The target was a DUF402 domain-containing protein from Chloroflexota: MITVVKQNPLGEAKVQYQGEIVERTSHKVIIQAYWSRTTKNLGYTSFEPGDRFIEYYYSNRWFNIFDIASTDGERKGWYCNIAEPAVIFDNRIEQVDLLLDVWVTPKGETLILDEDE

The starting binder was a nanobody: EVQLVESGGGLVQPGGSLRLSCAASGRISSNVVMGWYRQAPGKGRELVAGINSSEVVLGYADSVKGRFTISRDNAKNTLYLQMNSLRPEDTAVYYCAFVNIPQIGGELYIDVYWGQGTLVTVSS

Predicted complex (target, then binder):
Amino acid sequence: MITVVKQNPLGEAKVQYQGEIVERTSHKVIIQAYWSRTTKNLGYTSFEPGDRFIEYYYSNRWFNIFDIASTDGERKGWYCNIAEPAVIFDNRIEQVDLLLDVWVTPKGETLILDEDE
Amino acid sequence: EVQLVESGGGLVQPGGSLRLSCAASGRISSNVVMGWYRQAPGKGRELVAGINSSEVVLGYADSVKGRFTISRDNAKNTLYLQMNSLRPEDTAVYYCAFVNIPQIGGELYIDVYWGQGTLVTVSS
């Protein structure tokens, strides 16, 4: 298990959750997490209880990527955040969000998002 | 790969104006997201404004609303930031960000490019 702490540009923790490590190398951590809250309708997609998030964090790249699929394995799309390179500890990932998010559909269409919540 | 060249920074008095440009060249996909960030001394990078390939502006930082305007020229692959009514707190290195999202063989590839930055100093 590893704790993910998402920070705003002021360094304040905004979101915290846990995930299971799938892969760890010197510059990359891949985790698996599940949407555990009530359904969140975003317009372009929805996050539903049990949706699987495969999350890619890099200590040397200015983004992260969430590969999101429903419980039956059908991909909903990719959620890509522009962020400072992650600071990766043994059981903790900290990353400053740079507030520019991109949604990519399975067909390759892109949407730019404003991360208010 | 993509190369970015920023220009237009400089020293300006409070209340003045500058126009920043970011020219992109190289392999540019149709799915391109661009934005301006700034970094003041001792601080992290702050999103100033973003714009998509359809020239839809996605928002401005509250501190620059009404004073700054983002735009792009798709024919020239150039991103602009018009900065009016400049204040000392706008002093920063301004970076353009270019997010290229080619999808090849059903796999997602993402490349994020940054320019070297252009310094804007607002001082009397």
């Amino acid at each position: 298990m590893i704790t993910v702490v998402k920070q705003n540009p002021l360094g304040e923790a905004k979101v915290q959750y846990q995930g299971e490590i799938v892969e760890r190398t010197s510059h990359k951590v891949i985790i698996q997490a599940y949407w555990s809250r009530t359904t969140k309708n975003l317009g372009y997609t929805s996050f539903e209880p049990g949706d699987r998030f495969i999350e890619y964090y890099y200590s040397n790249r200015w983004f992260n990527i969430f590969d999101i699929a429903s419980t039956d394995g059908e991909r909903k799309g990719w959620y890509c955040n522009i962020a400072e390179p992650a600071v990766i500890f043994d059981n903790r990932i900290e990353q400053v969000d740079l507030l520019l998010d991109v949604w990519v559909t399975p067909k390759g269409e892109t949407l730019i998002l404003d991360e208010d919540e | 790969e993509v190369q970015l060249v920023e220009s237009g920074g400089g020293l300006v008095q409070p209340g003045g104006s500058l126009r920043l440009s970011c020219a992109a060249s190289g392999r540019i996909s149709s799915n391109v997201v661009m934005g301006w960030y700034r970094q003041a001394p001792g601080k992290g990078r702050e999103l100033v404004a973003g714009i998509n390939s359809s020239e839809v502006v996605l928002g401005y930082a509250d501190s620059v609303k009404g004073r700054f305007t983002i735009s792009r020229d798709n024919a020239k692959n150039t991103l602009y930031l018009q900065m009016n009514s400049l204040r000392p707190e706008d002093t920063a290195v301004y970076y353009c960000a270019f997010v290229n999202i080619p999808q090849i063989g059903g796999e997602l590839y993402i490349d994020v490019y940054w320019g070297q930055g252009t310094l804007v100093t607002v001082s009397s």

The site centred on the target's strand residues Phe63, Ile65, Trp78, Cys80, Ile82, Leu100, Val102, Val104, Thr110 and Ile112, bordered by loops carrying Arg61, Trp62, Arg75 and Leu98. Numbering runs sequentially along each chain, without an antibody scheme.

All structures and binding outcomes here were computed, not measured. Each mutant was built on the reference, the best design so far, and compared with it.

## Mutant 1

The Asn52Met + Leu108Val change was predicted to hurt binding. In the starting binder, Asn52 (CDR2) lay against target Ile112, and Leu108 (CDR3) against target Trp78 and Val104. The mutant could not be placed reliably. Valine may have been too short, but neither substitution was isolated.

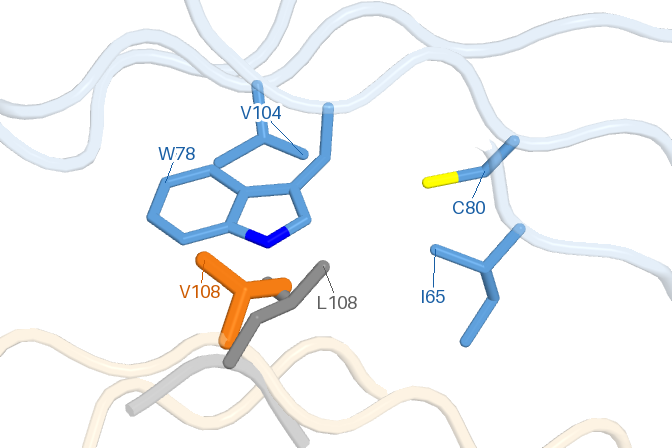
Leu108Val near target Trp78 and Val104, with the old side chain gray, the new one orange and target residues blue. Dashes in these pictures mark polar contacts in a single prediction; only those that persist from model to model count as bonds in the text.

## Mutant 2

The binder with Asn31His + Leu108Tyr underperformed the reference in the prediction. Asn31 (CDR1) had rested on target Thr110. Again no dependable pose emerged, so it is only an inference that tyrosine's rigid ring fitted leucine's place poorly.

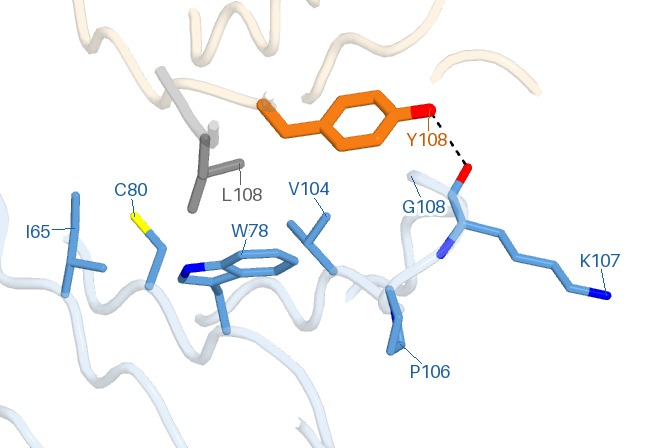
Leu108Tyr near target Ile65, Trp78 and Val104.

## Mutant 3

Grafting Ile101Val + Leu108Ile onto the reference left its predicted grip about unchanged. Ile108, as large and nonpolar as leucine, kept target Trp78 and Val104. In CDR3, Val101 only grazed target Val102 and Thr110, where isoleucine had packed, suggesting that these contacts were dispensable.

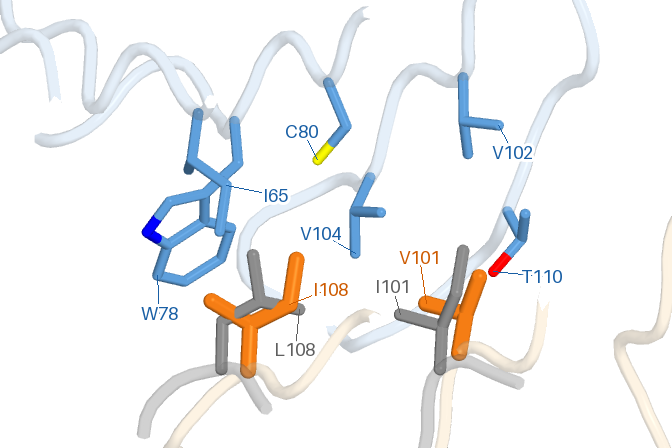
Ile101Val + Leu108Ile near target Trp78, Val102, Val104 and Thr110.

## Mutant 4

The Val33Thr + Ile110Phe change was neutral for predicted binding. Phe110 (CDR3) covered the same hydrophobic patch as isoleucine, target Phe63, Ile65 and Cys80, which apparently had room for a ring. The more polar Thr33 (CDR1) kept target Ile112 but lost Leu100.

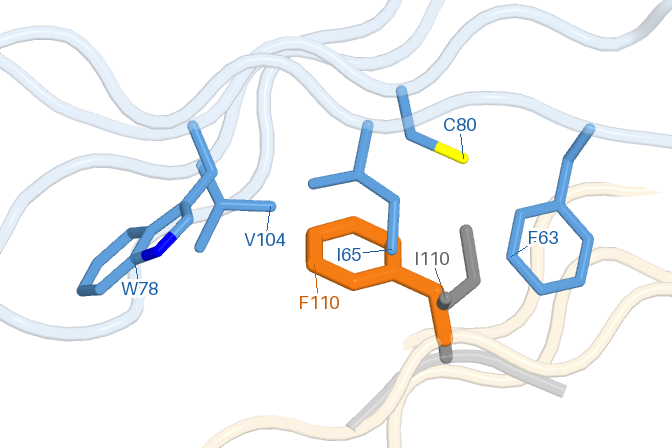
Ile110Phe near target Phe63, Ile65 and Cys80.

## Mutant 5

The binder with Ile51Phe + Leu58Met matched the reference in predicted binding. Both positions lay in CDR2. Residue 51 had no lasting target contact in either form, and methionine took over leucine's nonpolar packing on target Ile112.

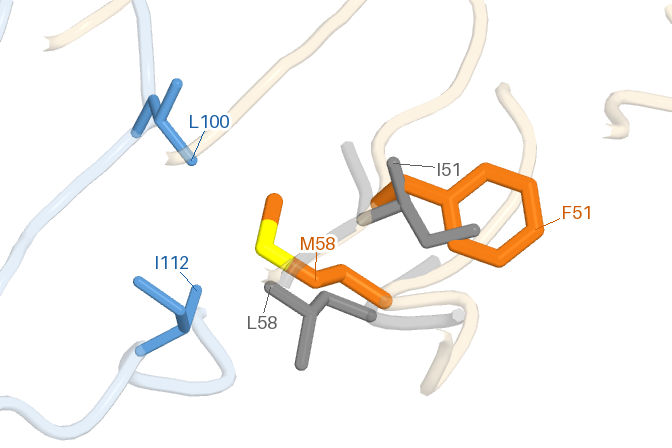
Ile51Phe + Leu58Met near target Leu100 and Ile112.

## Mutant 6

Introducing Ile101Leu + Ile110Thr loosened the modelled grip, and the pose was uncertain. Small, polar threonine probably covered target Phe63, Ile65 and Cys80 poorly, although Leu101 may have shared the blame. The starting design remained the reference.

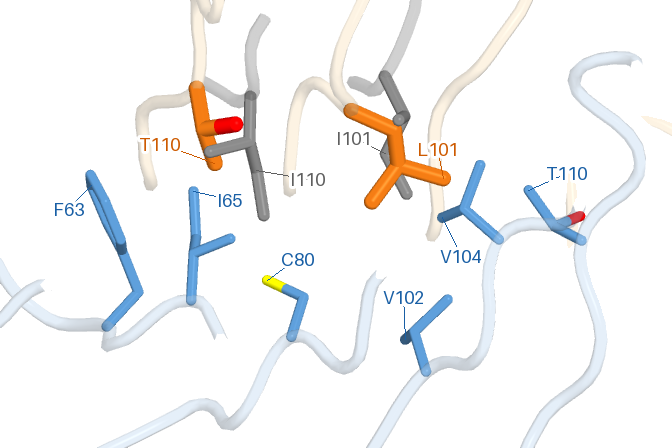
Ile101Leu + Ile110Thr near target Phe63, Ile65, Cys80 and Val102.

## Mutant 7

The Val32Asn + Gly106Gln change helped predicted binding, and this mutant became the reference. Residue 32 (CDR1) had no steady contact before or after. Gln106 (CDR3) brushed target Arg75 as well as Trp78, which glycine had skimmed. Binder Ile101 lost target Val102, and binder Ile110 lost Phe63. These contacts did not explain the gain.

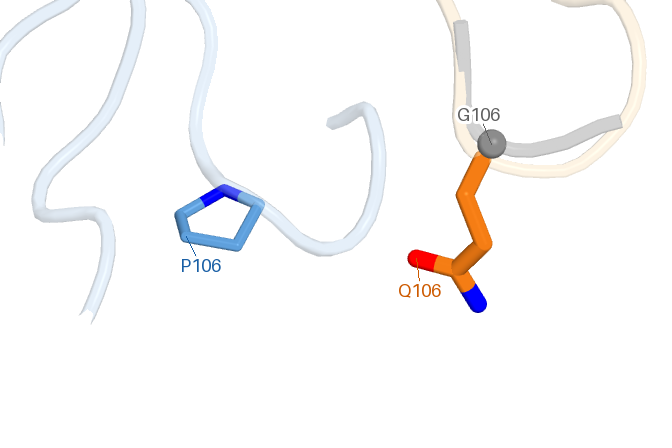
Gly106Gln near target Pro106.

## Mutant 8

The binder with Ile101Gln + Leu108Ile was computed to match the reference. Gln101 only skimmed target Thr110, while Ile108 added target Ile65 to Trp78 and Val104. New CDR3 contacts, including a salt bridge from Glu107 to target Lys28, may have offset binder Asn31 leaving Thr110.

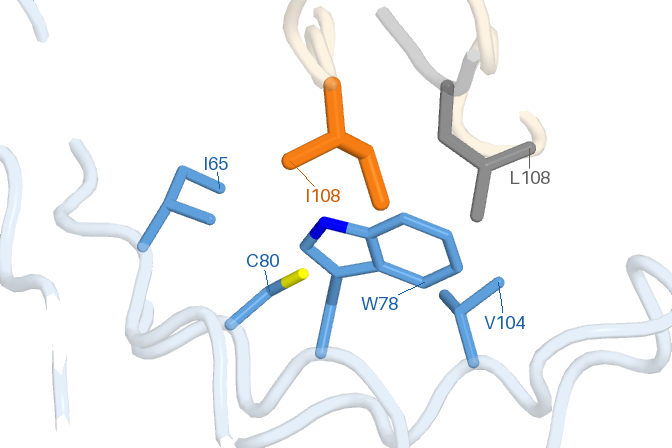
Leu108Ile near target Ile65, Trp78 and Val104.

## Mutant 9

Grafting on Leu58Phe + Gln103Val greatly improved the predicted grip, giving a new reference. Phe58 lay on target Leu100 and Ile112, where leucine had met Ile112 and Asp114. Val103 (CDR3) packed on target Trp78 and Gly108, whereas glutamine had merely brushed Lys107 and Gly108.

Target Arg75 also gained a backbone hydrogen bond with binder Gln106 and a salt bridge with Glu107, and binder Ile110 regained target Phe63. Better nonpolar coverage plausibly settled CDR3, but neither substitution was tested alone.

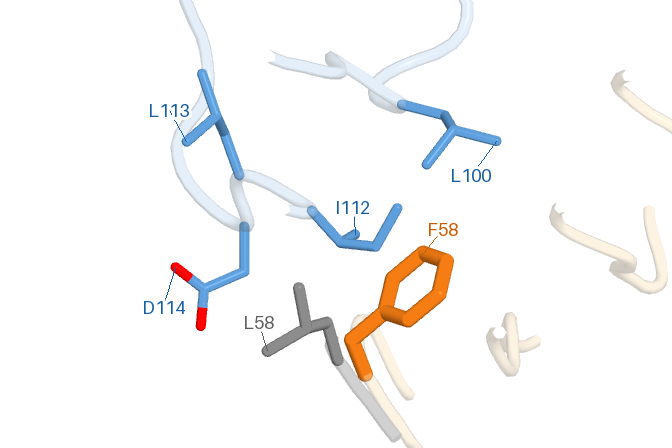
Leu58Phe near target Leu100, Ile112 and Asp114.

## Mutant 10

The Val33Ile + Asp111Trp + Val112Phe change hurt predicted binding. Asp111 (CDR3) had formed a salt bridge with target Arg61, while tryptophan found no stable partner. Ile33 kept target Ile112. Phe112 added target Ile82 to Trp62 and Phe63, but binder Val99 lost Ile82, and Asn31 lost target Gly108 and Thr110. The missing charge pair was one likely cost.

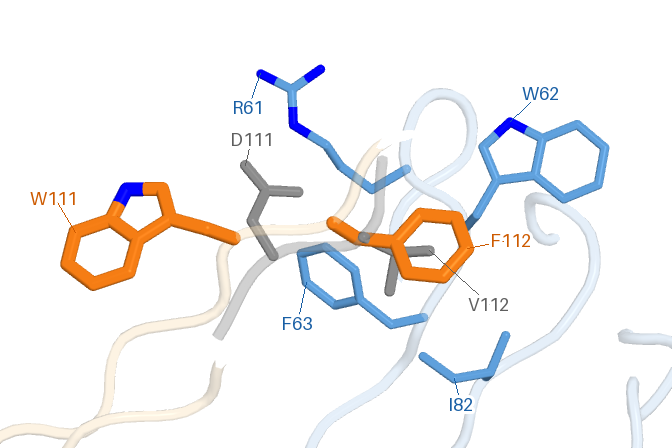
Asp111Trp + Val112Phe near target Arg61, Trp62, Phe63 and Ile82.

## Mutant 11

The binder with Asn52Ser + Ile101Leu was predicted to underperform the reference. Serine, like asparagine, hardly reached target Ile112. Leu101 moved to target Val102 from Val104 and Thr110, binder Asn31 lost both its contacts, and Val103 left target Trp78. Leucine's different branching may have unsettled the loops.

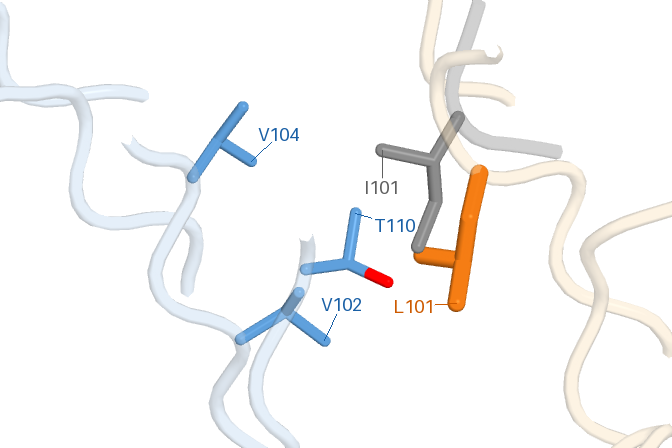
Ile101Leu near target Val102, Val104 and Thr110.

## Mutant 12

Introducing Leu108Lys + Ile110Leu sharply loosened the predicted grip and shifted the pose. Lys108 gave up target Trp78 and Val104, while Leu110 kept target Phe63 and Cys80 but not Ile65. Burying a charge against nonpolar side chains is costly, making lysine the likelier cause.

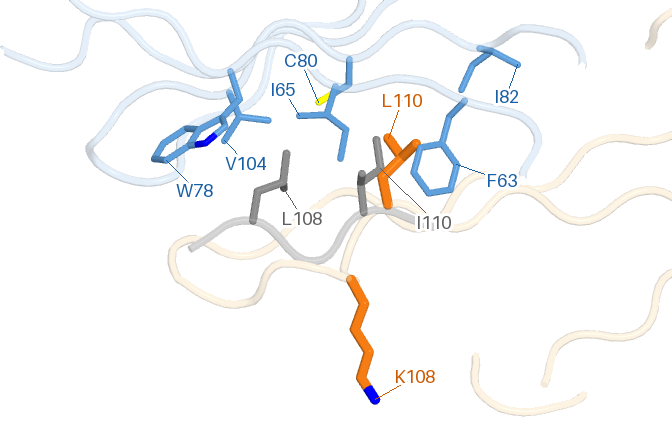
Leu108Lys + Ile110Leu near target Phe63, Ile65, Trp78, Cys80 and Val104.

## Mutant 13

The Ile101Pro + Gln106Phe change hurt predicted binding severely, and the pose moved. Pro101 lost target Val104 and only grazed Thr110, while Phe106 lost the backbone hydrogen bond to target Arg75. Binder Asn31 and Val103 also shed contacts. Proline's constrained backbone or the bulky ring could have reshaped CDR3.

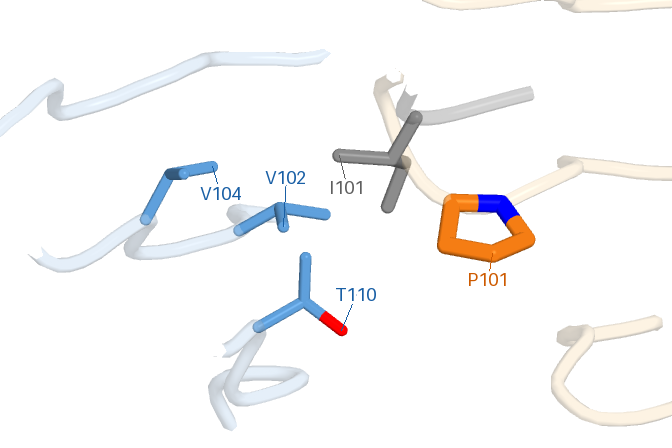
Ile101Pro near target Val102, Val104 and Thr110.

## Mutant 14

The binder with Asn52Ser + Gln106Gly + Ile110Leu was predicted to outbind the reference and replaced it. Ser52 remained marginal, and Gly106 kept the backbone bond to target Arg75, which thus needed no side chain. Leu110 held target Phe63, Ile65 and Cys80, and binder Leu108 gained Ile65, perhaps outweighing lost packing on target Thr110. The result also pointed to lysine in mutant 12 and Leu101 in mutant 11 as the likelier liabilities.

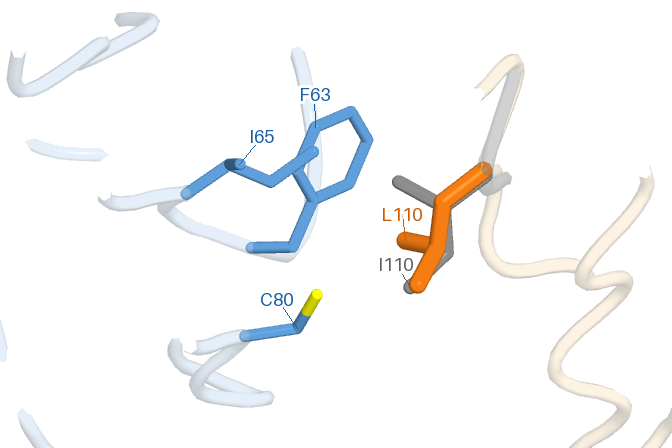
Ile110Leu near target Phe63, Ile65 and Cys80.

## Mutant 15

Grafting on Phe58Gly + Glu107Asp left the predicted grip about unchanged. Gly58 gave up the ring's packing on target Leu100 and Ile112, though framework Leu47 picked up Leu100, possibly compensating. The shorter Asp107 lost the salt bridge to target Arg75. Neither ring nor bridge seemed essential, hinting that Val103 had mattered in mutant 9.

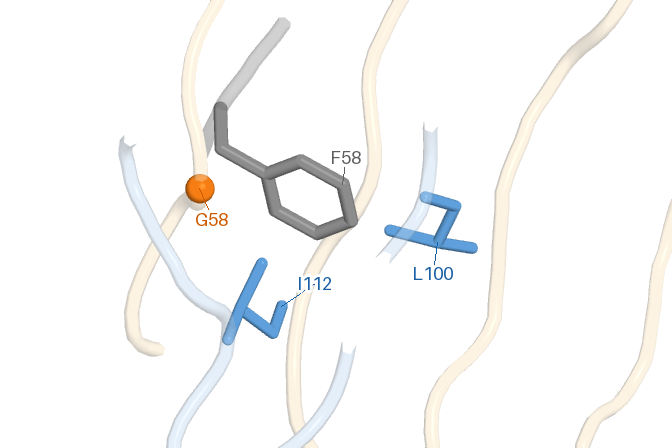
Phe58Gly near target Leu100 and Ile112.

## Mutant 16

The Leu110Trp + Asp111Met change was computed to hurt binding. Trp110 kept leucine's partners and added target Val102, but binder Leu108 lost target Ile65 and Val112 lost target Trp62, suggesting crowding. Met111 packed on target Arg61 and Phe63 without the salt bridge, a loss shared with mutant 10.

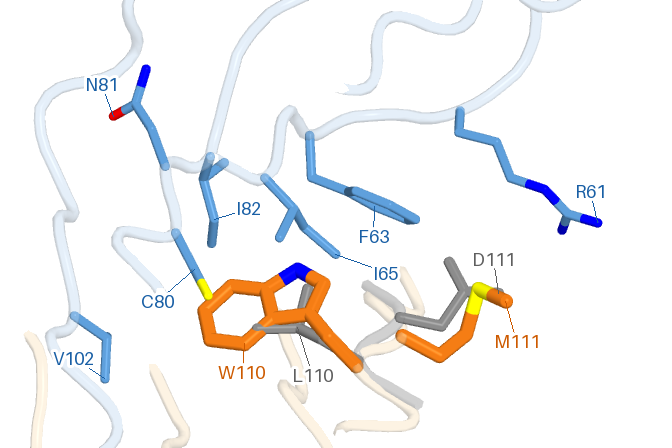
Leu110Trp + Asp111Met near target Arg61, Phe63, Ile65, Cys80 and Val102.

## The resulting design

Mutant 14 was the best overall, with a confidently modelled interface and far better predicted binding than the start. It carried Val32Asn + Asn52Ser + Leu58Phe + Gln103Val + Ile110Leu, with residue 106 back to glycine.

Final sequence: EVQLVESGGGLVQPGGSLRLSCAASGRISSNNVMGWYRQAPGKGRELVAGISSSEVVFGYADSVKGRFTISRDNAKNTLYLQMNSLRPEDTAVYYCAFVNIPVIGGELYLDVYWGQGTLVTVSS

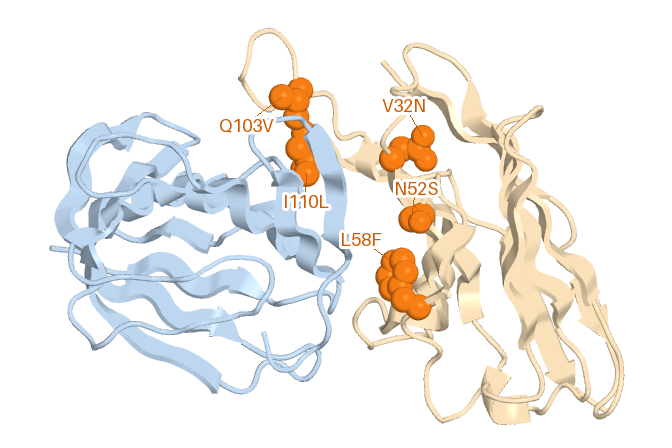
The final complex, with the target pale blue, the binder pale orange and side chains that differ from the start as orange spheres.

## What the predictions favored

The predictions favored a hydrophobic CDR3 lying across the target's strands. Binder position 108 suited leucine or isoleucine against target Ile65, Trp78 and Val104. Position 110 suited leucine, isoleucine or phenylalanine against target Phe63, Ile65 and Cys80. Valine at 103 and isoleucine at 101 were retained, though 101 tolerated valine and glutamine.

Around this core, binder Asp111 paired with target Arg61, the backbone at 106 bonded to target Arg75, and Asn31 hydrogen-bonded to target Gly108 and Thr110. Framework Tyr37, Arg45 and Trp114, never varied, covered target Trp62 and Leu98. Binder positions 58 and 107 appeared more forgiving.

The predictions disfavored mutants with lysine, valine or tyrosine at binder position 108, threonine or tryptophan at 110, leucine or proline at 101, or no acid at 111. Each came with other substitutions, so these remain inferences about what to avoid.